The site on the bacterial NADH-quinone oxidoreductase subunit NuoE poses a mixed chemical problem. Loops present hydrophobic side chains, a neighbouring strand offers backbone hydrogen-bonding groups between its tyrosines, and charged residues lie nearby. The binder, a nanobody (VHH), has to cover the nonpolar surface while finding partners for the polar groups it shields from water. All structures and binding outcomes here are computed predictions, with no affinity measurements behind them.

Target sequence: MAPVDHGHVIPLLQAIQTEYGYLPREVVVDVAARTAIPPSHLFGVATFYAQFHLEEHGRHSVRVCKGTACHVRGRQAIQEAINEELGIEPGETTEDRRFTLETVACLGTCFLAPVVMVDHDYYGTVNAGKVGDILSPYE

Starting nanobody: QLQLVESGGGLVQAGGSLRLSCTASGSVELEGWFRQGPGKEREFVAYIDVGSGTTYYADSVKGRFTISRDNAKNTLYLQMNSLKSEDTAVYYCAALRSEETGKLVWGKGTRVTVSS

A model of the two together, with the target as the first chain:
Amino acid sequence: MAPVDHGHVIPLLQAIQTEYGYLPREVVVDVAARTAIPPSHLFGVATFYAQFHLEEHGRHSVRVCKGTACHVRGRQAIQEAINEELGIEPGETTEDRRFTLETVACLGTCFLAPVVMVDHDYYGTVNAGKVGDILSPYE
Amino acid sequence: QLQLVESGGGLVQAGGSLRLSCTASGSVELEGWFRQGPGKEREFVAYIDVGSGTTYYADSVKGRFTISRDNAKNTLYLQMNSLKSEDTAVYYCAALRSEETGKLVWGKGTRVTVSS
């Protein structure tokens, strides 16, 4: 059930996703041909790990911690402010494809709560009034 | 602009010890360590509140790792004991700058490889 090879395939898929925002089928097939890796191996790894997106995805990912192990008080207000600012619900993408809003079980940073992650940037001790400022630099 | 410079990474055998350092170029309020193993998301390891000295640890490192800080040198330490192969990762220093909205600032990382 686990993928056969984690050591060099994952960095390759991460590079593709960094370049395109997701893993376009035709690009993955093209890379498979160029690296002599079977396409089924690349897609098998891509579908096994949640970090990879095989469908179109907003240019930026906004993640808010959903986990019960984190302090949830400020999180609800933050989640609501993000939903309102973006005009979407978790799991959705803005019409202009600028943002995809995700909810994750735990970001591993409960000591910084409330925590918002945009792409690879962590924002800790976030208050609802600052959500617009946090999101605005991400074109 | 705040800069964080890590050092102390290297190759070590399982059961061994290693000490990481991180020097900050300016004032920080919260400072800690994260790590990223091959093919994994970056994960929290430990942090210290600079003012209060309060520490927190990920469950996977409790009892083995100790975070500390020399405030006079503006330097963060991570003492890693009883190292396991699963501790192999790039270790990143991270901090919240004093008087800034809460975006975490990152160092470039230092590689730790634990061999059996």
């Amino acid at each position: 059930m686990a993928p056969v090879d984690h050591g060099h395939v994952i960095p390759l898929l991460q590079a593709i996703q960094t370049e395109y925002g997701y893993l376009p089928r035709e690009v993955v097939v093209d890379v498979a041909a160029r690296t002599a890796i079977p396409p089924s191996h690349l897609f098998g790894v891509a579908t096994f790990y949640a970090q990879f997106h095989l469908e179109e995805h907003g240019r930026h990912s906004v993640r808010v911690c959903k986990g019960t192990a984190c302090h949830v008080r400020g999180r609800q207000a933050i989640q609501e402010a993000i939903n309102e600012e973006l005009g979407i619900e978790p799991g959705e993408t803005t019409e202009d494809r600028r943002f995809t809003l995700e909810t994750v079980a735990c970001l591993g940073t409960c000591f910084l709560a409330p925590v918002v992650m945009v792409d690879h940037d962590y924002y800790g001790t976030v208050n609802a009034g600052k959500v617009g400022d946090i999101l605005s630099p991400y074109e | 602009q705040l800069q964080l410079v890590e050092s102390g990474g290297g190759l070590v055998q399982a059961g061994g010890s290693l000490r990481l350092s991180c020097t900050a170029s300016g004032s920080v309020e919260l400072e800690g360590w994260f790590r990223q193993g091959p093919g994994k998301e970056r994960e929290f390891v430990a942090y210290i509140d600079v003012g209060s000295g309060t520490t927190y640890y990920a469950d996977s490192v409790k009892g083995r790792f100790t975070i500390s800080r020399d405030n006079a040198k503006n330097t963060l330490y991570l003492q890693m004991n009883s190292l396991k192969s699963e501790d192999t990762a790039v270790y990143y220093c991270a901090a919240l700058r004093s008087e800034e909205t809460g975006k975490l600032v990152w160092g470039k990382g230092t590689r730790v490889t634990v061999s059996s």

Residues are numbered sequentially along each chain, not by an antibody scheme. In the starting model, binder Phe34, Phe44 and Tyr47 gather around target Phe111, while binder Leu96 and Leu104 meet target Leu112. The binder segment from Gly102 to Trp106 follows the target strand from Asp121 to Gly124. Every substitution is in the binder, and each variant is compared with the working design, the best so far, which is initially the starting nanobody.

## Variant 1: positions 47 and 104

The pair p.Tyr47Gln and p.Leu104Asn ranks far worse. In the working design, Tyr47 rests against target Phe111, while Leu104 touches target Leu112 and Tyr122 and shares a backbone hydrogen bond with the latter. The variant cannot be placed reliably on the target, so its contacts are unknown. Polar amides are probably poor replacements at these hydrophobic contacts, but the loss cannot be assigned to either substitution alone.

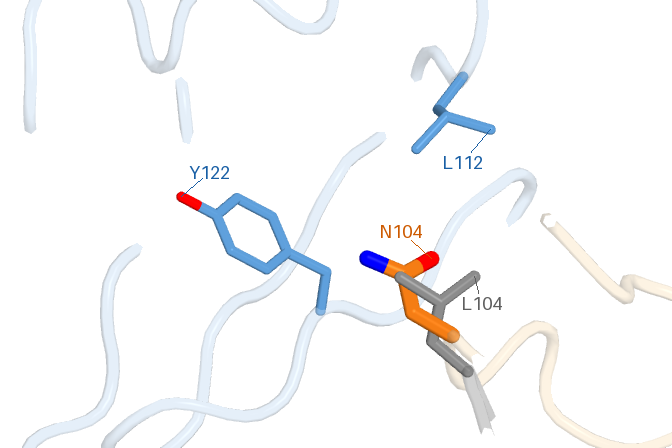
The p.Leu104Asn site, with the old side chain in gray, the new one in orange, and target Leu112 and Tyr122 in blue. The close-ups each come from a single predicted structure, whose polar contacts are dashed; some don't hold up in repeat predictions, and the text doesn't count them.

## Variant 2: position 103

The substitution p.Lys103Trp is predicted to weaken binding greatly. Lys103 lies against target Tyr123 and Asp121 and forms a salt bridge with the aspartate. No dependable binding geometry emerges for the tryptophan variant. The missing positive charge is a likely cause, and the bulk of the indole may add to the cost.

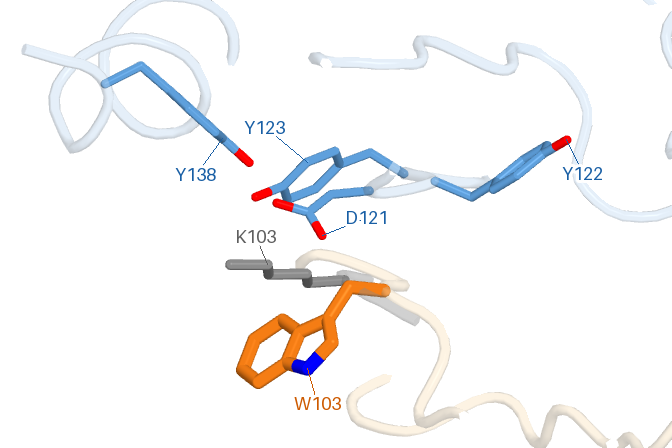
The p.Lys103Trp substitution beside target Asp121, Tyr122, Tyr123 and Tyr138.

## Variant 3: position 102

With p.Gly102Leu, the ranking is essentially unchanged. Gly102 makes a backbone hydrogen bond with target Gly124. Leucine preserves it and adds side-chain contact with target Val126 and Lys130. There appears to be room for a side chain here, but filling it brings no clear benefit, and glycine stays.

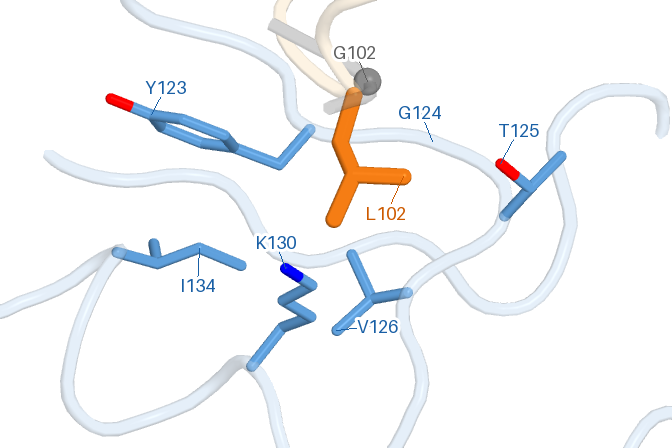
A view of p.Gly102Leu among target residues including Gly124, Val126 and Lys130.

## Variant 4: positions 47 and 103

Combining p.Tyr47Phe with p.Lys103Trp gives a variant that is inferior by the score. Phenylalanine retains a ring that could meet target Phe111, but tryptophan again removes the charge paired with target Asp121. The modelled complex is too uncertain to show new contacts. The drop is smaller than with p.Lys103Trp alone, which suggests that position 103 is the source of the trouble.

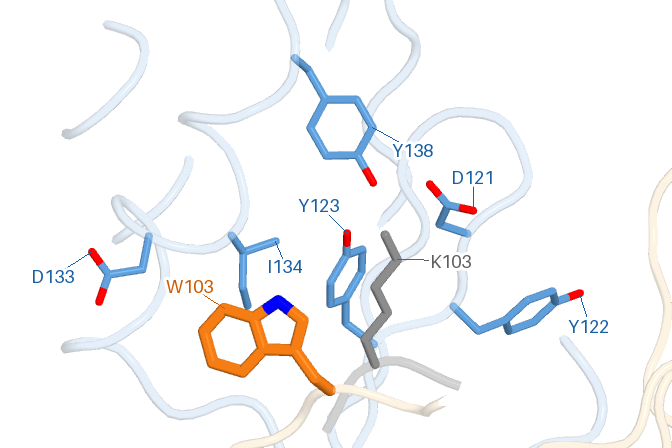
Position 103 in p.Lys103Trp, with target residues including Asp121, Tyr123, Asp133 and Ile134.

## Variant 5: position 103

The predicted effect of p.Lys103Tyr is negative. Tyrosine could in principle stack with target Tyr123 and donate a hydrogen bond to target Asp121, but no trustworthy arrangement is found. A neutral hydroxyl seems an inadequate substitute for the charged amine of lysine.

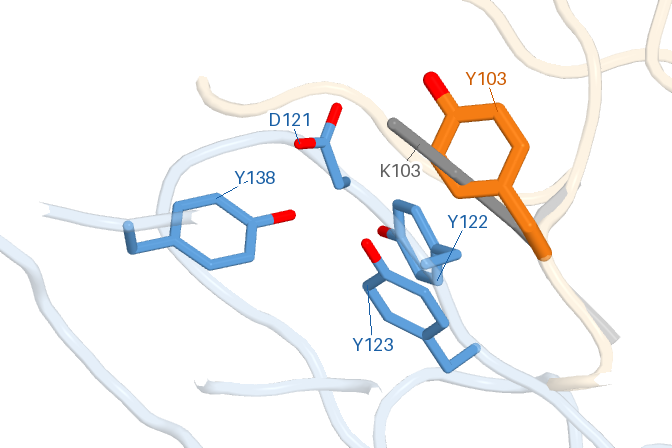
The p.Lys103Tyr site with target Asp121, Tyr122, Tyr123 and Tyr138.

## Variant 6: position 103

The variant carrying p.Lys103Phe ranks worse. Phenylalanine offers nonpolar surface for target Tyr123 but nothing to replace the salt bridge to target Asp121. Its actual contacts remain unresolved, although the result fits a need for charge at this position.

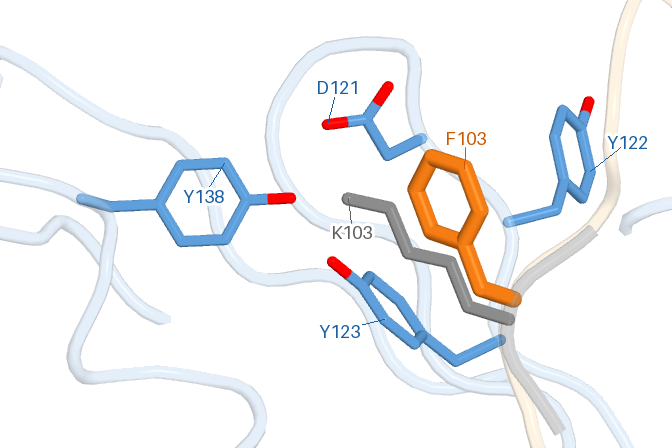
Target Asp121, Tyr122, Tyr123 and Tyr138 around the binder's p.Lys103Phe substitution.

## Variant 7: position 103

Introducing p.Lys103Ser is predicted to weaken binding. Serine has neither the reach nor the charge with which lysine engages target Asp121 and Tyr123, and the binder's placement is again uncertain. Because a small residue also loses ground, crowding alone cannot explain this series. The common loss is the salt bridge, and the working design keeps Lys103.

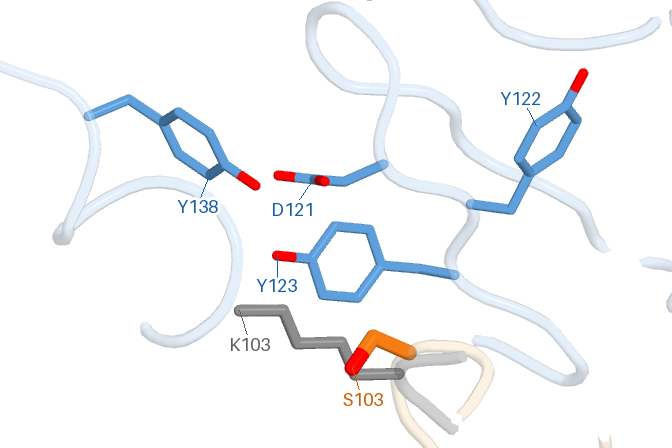
A close-up of p.Lys103Ser with target Asp121, Tyr122, Tyr123 and Tyr138.

## Variant 8: position 104

The predicted effect of p.Leu104Phe is neutral. Phenylalanine keeps leucine's contacts with target Leu112 and Tyr122, including the backbone hydrogen bond, and extends to target Tyr123 and Gly124. Meanwhile, binder Leu96 loses touch with target Leu112. The gain and the loss may offset each other, and the substitution is not retained.

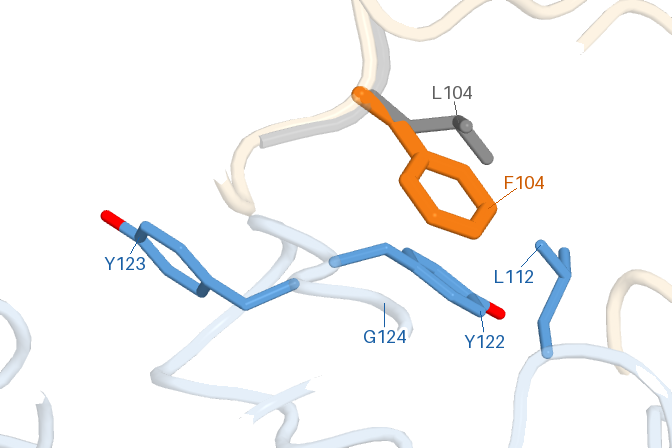
The p.Leu104Phe site with target Leu112, Tyr122, Tyr123 and Gly124.

## Variant 9: position 104

By the score, p.Leu104Trp is inferior to the working design. Leucine fits against target Leu112 and Tyr122, whereas the tryptophan variant yields no credible model of the interface. Since phenylalanine is tolerated, the likely difficulty is the size or shape of the fused rings.

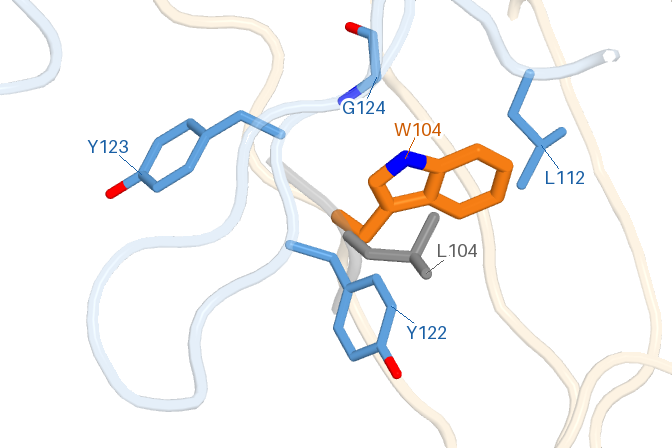
A view of p.Leu104Trp next to target Leu112, Tyr122, Tyr123 and Gly124.

## Variant 10: position 104

The substitution p.Leu104Met ranks level with the working design. Methionine reproduces the contacts with target Leu112 and Tyr122 and preserves the backbone hydrogen bond, while binder Phe34 gains contact with target Tyr122. A flexible hydrophobic chain of similar size seems interchangeable with leucine, which stays in place.

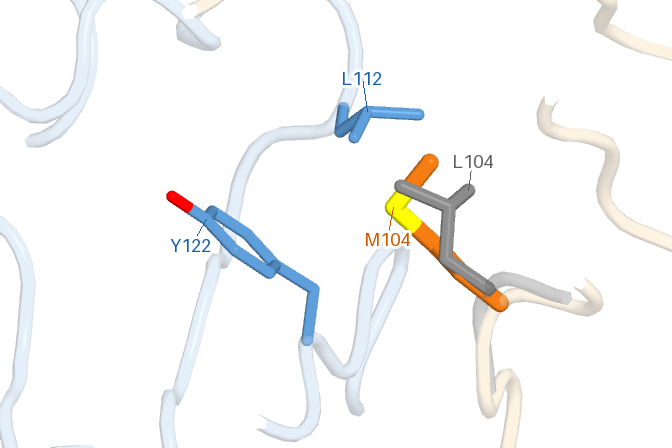
The p.Leu104Met substitution with target Leu112 and Tyr122.

## Variant 11: positions 30 and 102

Together, p.Leu30Phe and p.Gly102Tyr leave predicted binding about the same. Leu30 only grazes target Leu112, and phenylalanine makes fuller contact with it. Tyr102 keeps the backbone bond to target Gly124 while reaching target Tyr123, Lys130 and Ile134, and binder Phe34 picks up target Tyr122. These added contacts do not explain the flat result. Neither substitution is carried forward.

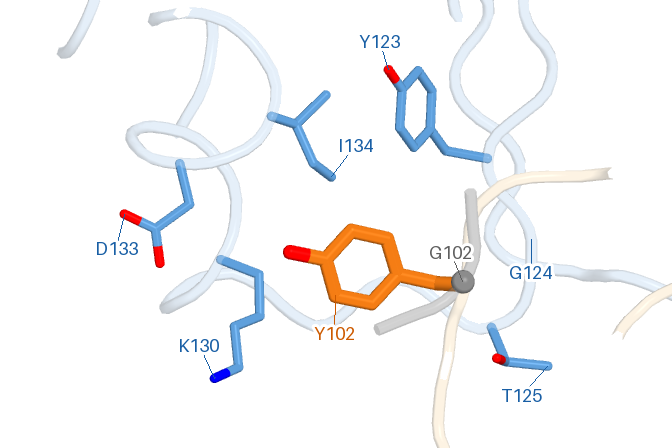
The p.Gly102Tyr site among target residues including Tyr123, Gly124, Lys130 and Ile134.

## Variant 12: position 104

For p.Leu104Pro, the predicted effect is strongly negative. Leu104 engages the target with both its side chain, against Leu112 and Tyr122, and its backbone, hydrogen-bonded to Tyr122. Proline lacks an amide hydrogen and restricts backbone geometry, so it probably disrupts the pairing with the target strand. No reliable structure is available to confirm this.

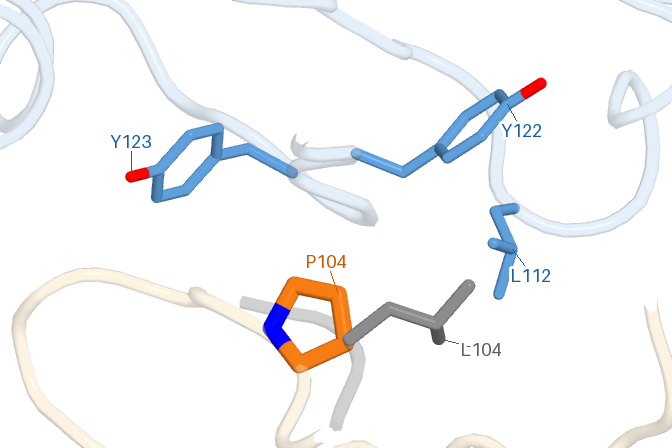
A close-up of p.Leu104Pro with target Leu112, Tyr122 and Tyr123.

## Variant 13: positions 96 and 102

The combination of p.Leu96Tyr and p.Gly102Tyr is about equal to the working design by the score. Tyr96 keeps leucine's contact with target Leu112, adds target Gly124, and hydrogen-bonds to the Gly124 backbone and to target Thr125. Tyr102 preserves its backbone bond and touches target Lys130. The new hydrogen bonds may only repay the cost of removing water from polar groups, or the substitutions may offset each other. Both are set aside.

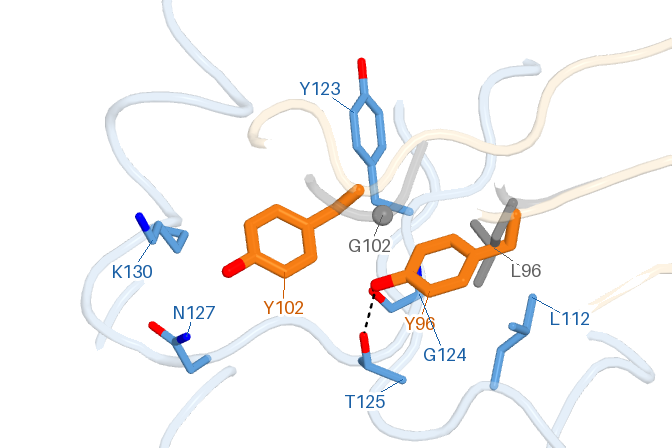
The p.Gly102Tyr and p.Leu96Tyr sites with target residues including Leu112, Gly124, Thr125 and Lys130.

## Variant 14: position 96

The substitution p.Leu96Trp is predicted to strengthen binding. Where leucine meets only target Leu112, tryptophan also covers target Gly124 and Thr125 and hydrogen-bonds to the Gly124 backbone. Elsewhere, binder Thr101 settles against target Tyr123, Asp133 and Ile134.

Glycine leaves the target backbone accessible, which plausibly suits a broad, flat indole with its own hydrogen-bond donor. The gain belongs to this single substitution, although part of it may act through Thr101. Trp96 enters the working design.

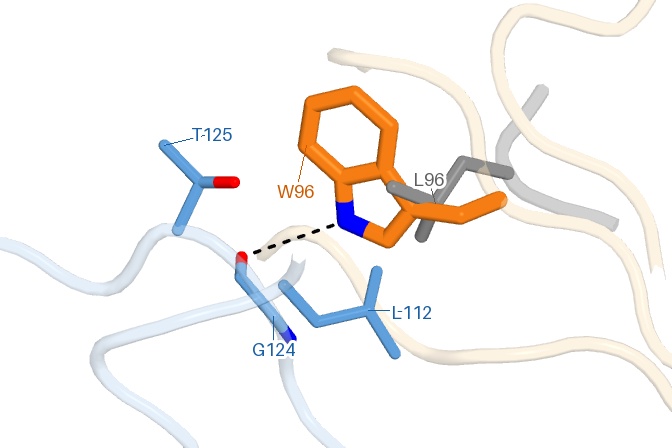
A view of p.Leu96Trp with target Leu112, Gly124 and Thr125.

## Variant 15: position 47

On the Trp96 background, p.Tyr47Phe ranks better. Both rings lie against target Phe111, so the local change is the removal of a hydroxyl, which may suit this nonpolar neighbour. A salt bridge also appears between binder Glu41 and target Arg63. The contacts do not establish which effect matters more. Phe47 is carried forward, and its earlier appearance with p.Lys103Trp suggests how a damaging partner can hide a useful substitution.

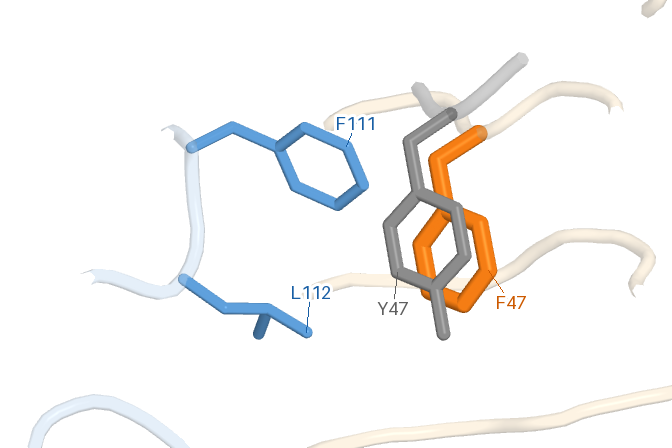
The p.Tyr47Phe site beside target Phe111 and Leu112.

## Variant 16: position 30

Adding p.Leu30Tyr makes no appreciable difference to the ranking. In the current working design, Leu30 already sits against target Leu112. Tyrosine keeps that contact and reaches target Phe111, but binder Leu104 loses its own contact with Leu112. Packing seems to be redistributed with little net gain, and the substitution is not kept.

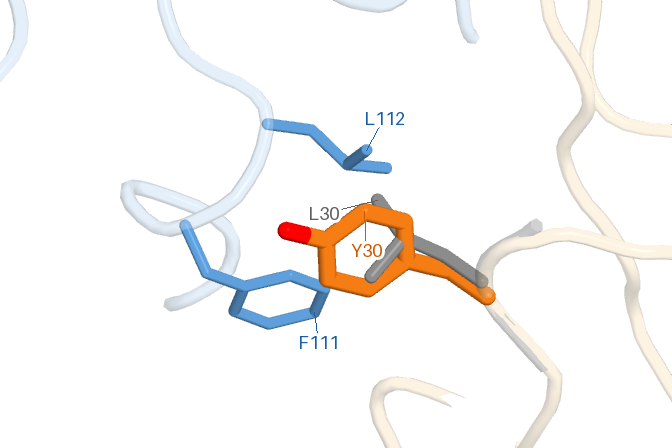
Target Phe111 and Leu112 with the binder's p.Leu30Tyr substitution.

## Variant 17: positions 30 and 104

The variant with p.Leu30Met and p.Leu104Tyr is superior by the score. Met30 spans target Phe111 and Leu112, where leucine meets only the latter. Tyr104 retains the contacts with target Leu112 and Tyr122 and the backbone bond to Tyr122. It also reaches target Tyr123 and Thr109, forming a hydrogen bond with the threonine.

Flexible methionine may let both side chains share Leu112, while tyrosine adds a polar tip to a ring size already tolerated at position 104. Neither substitution is tested alone, so the credit belongs to the pair, and both are kept.

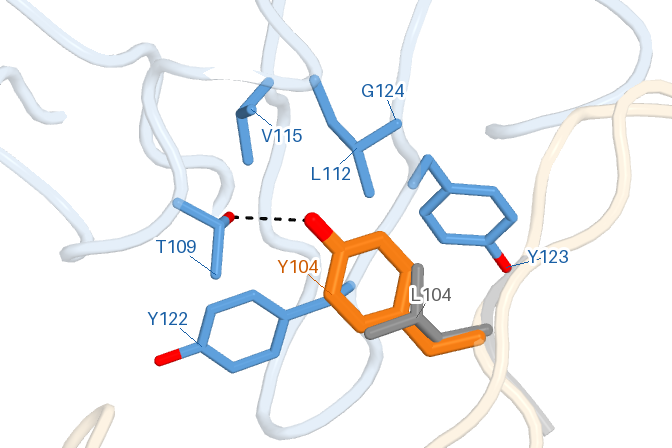
The p.Leu104Tyr site with target residues including Thr109, Leu112, Tyr122 and Tyr123.

## The resulting design

Variant 17 is the best overall, carrying p.Leu30Met, p.Tyr47Phe, p.Leu96Trp and p.Leu104Tyr. It ranks far better than the starting nanobody, and its interface is predicted with moderate confidence.

Final sequence: QLQLVESGGGLVQAGGSLRLSCTASGSVEMEGWFRQGPGKEREFVAFIDVGSGTTYYADSVKGRFTISRDNAKNTLYLQMNSLKSEDTAVYYCAAWRSEETGKYVWGKGTRVTVSS

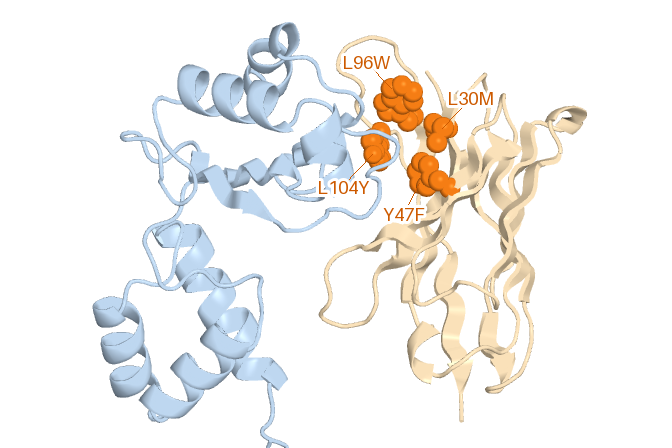
The whole final complex, with the target in pale blue, the binder in pale orange, and side chains that differ from the start as orange spheres.

## What the predictions favor

At the target loop containing Phe111 and Leu112, the predictions favor a hydrophobic, largely aromatic cover. Binder Met30, Phe44, Phe47 and Tyr56 surround Phe111, with phenylalanine preferred to tyrosine at position 47. Binder Trp96 links Leu112 to the target strand through packing and a hydrogen bond. Binder Phe34 and Trp106 meet target Tyr122, though neither is tested by substitution.

Along that strand, the favored binder keeps backbone hydrogen bonds from positions 102 and 104 to target Gly124 and Tyr122, with Lys103 between them pairing with target Asp121. Glycine is sufficient at position 102, where larger residues add contacts without an evident gain. Position 104 accepts leucine, methionine or phenylalanine, and the best design has tyrosine there together with Met30.

The predictions argue against replacing Lys103 with an aromatic residue or serine, placing proline or tryptophan at position 104, or putting polar amides at positions 47 and 104 together. They favor extending the packing around target Phe111 and Leu112 while leaving the strand pairing and its salt bridge intact.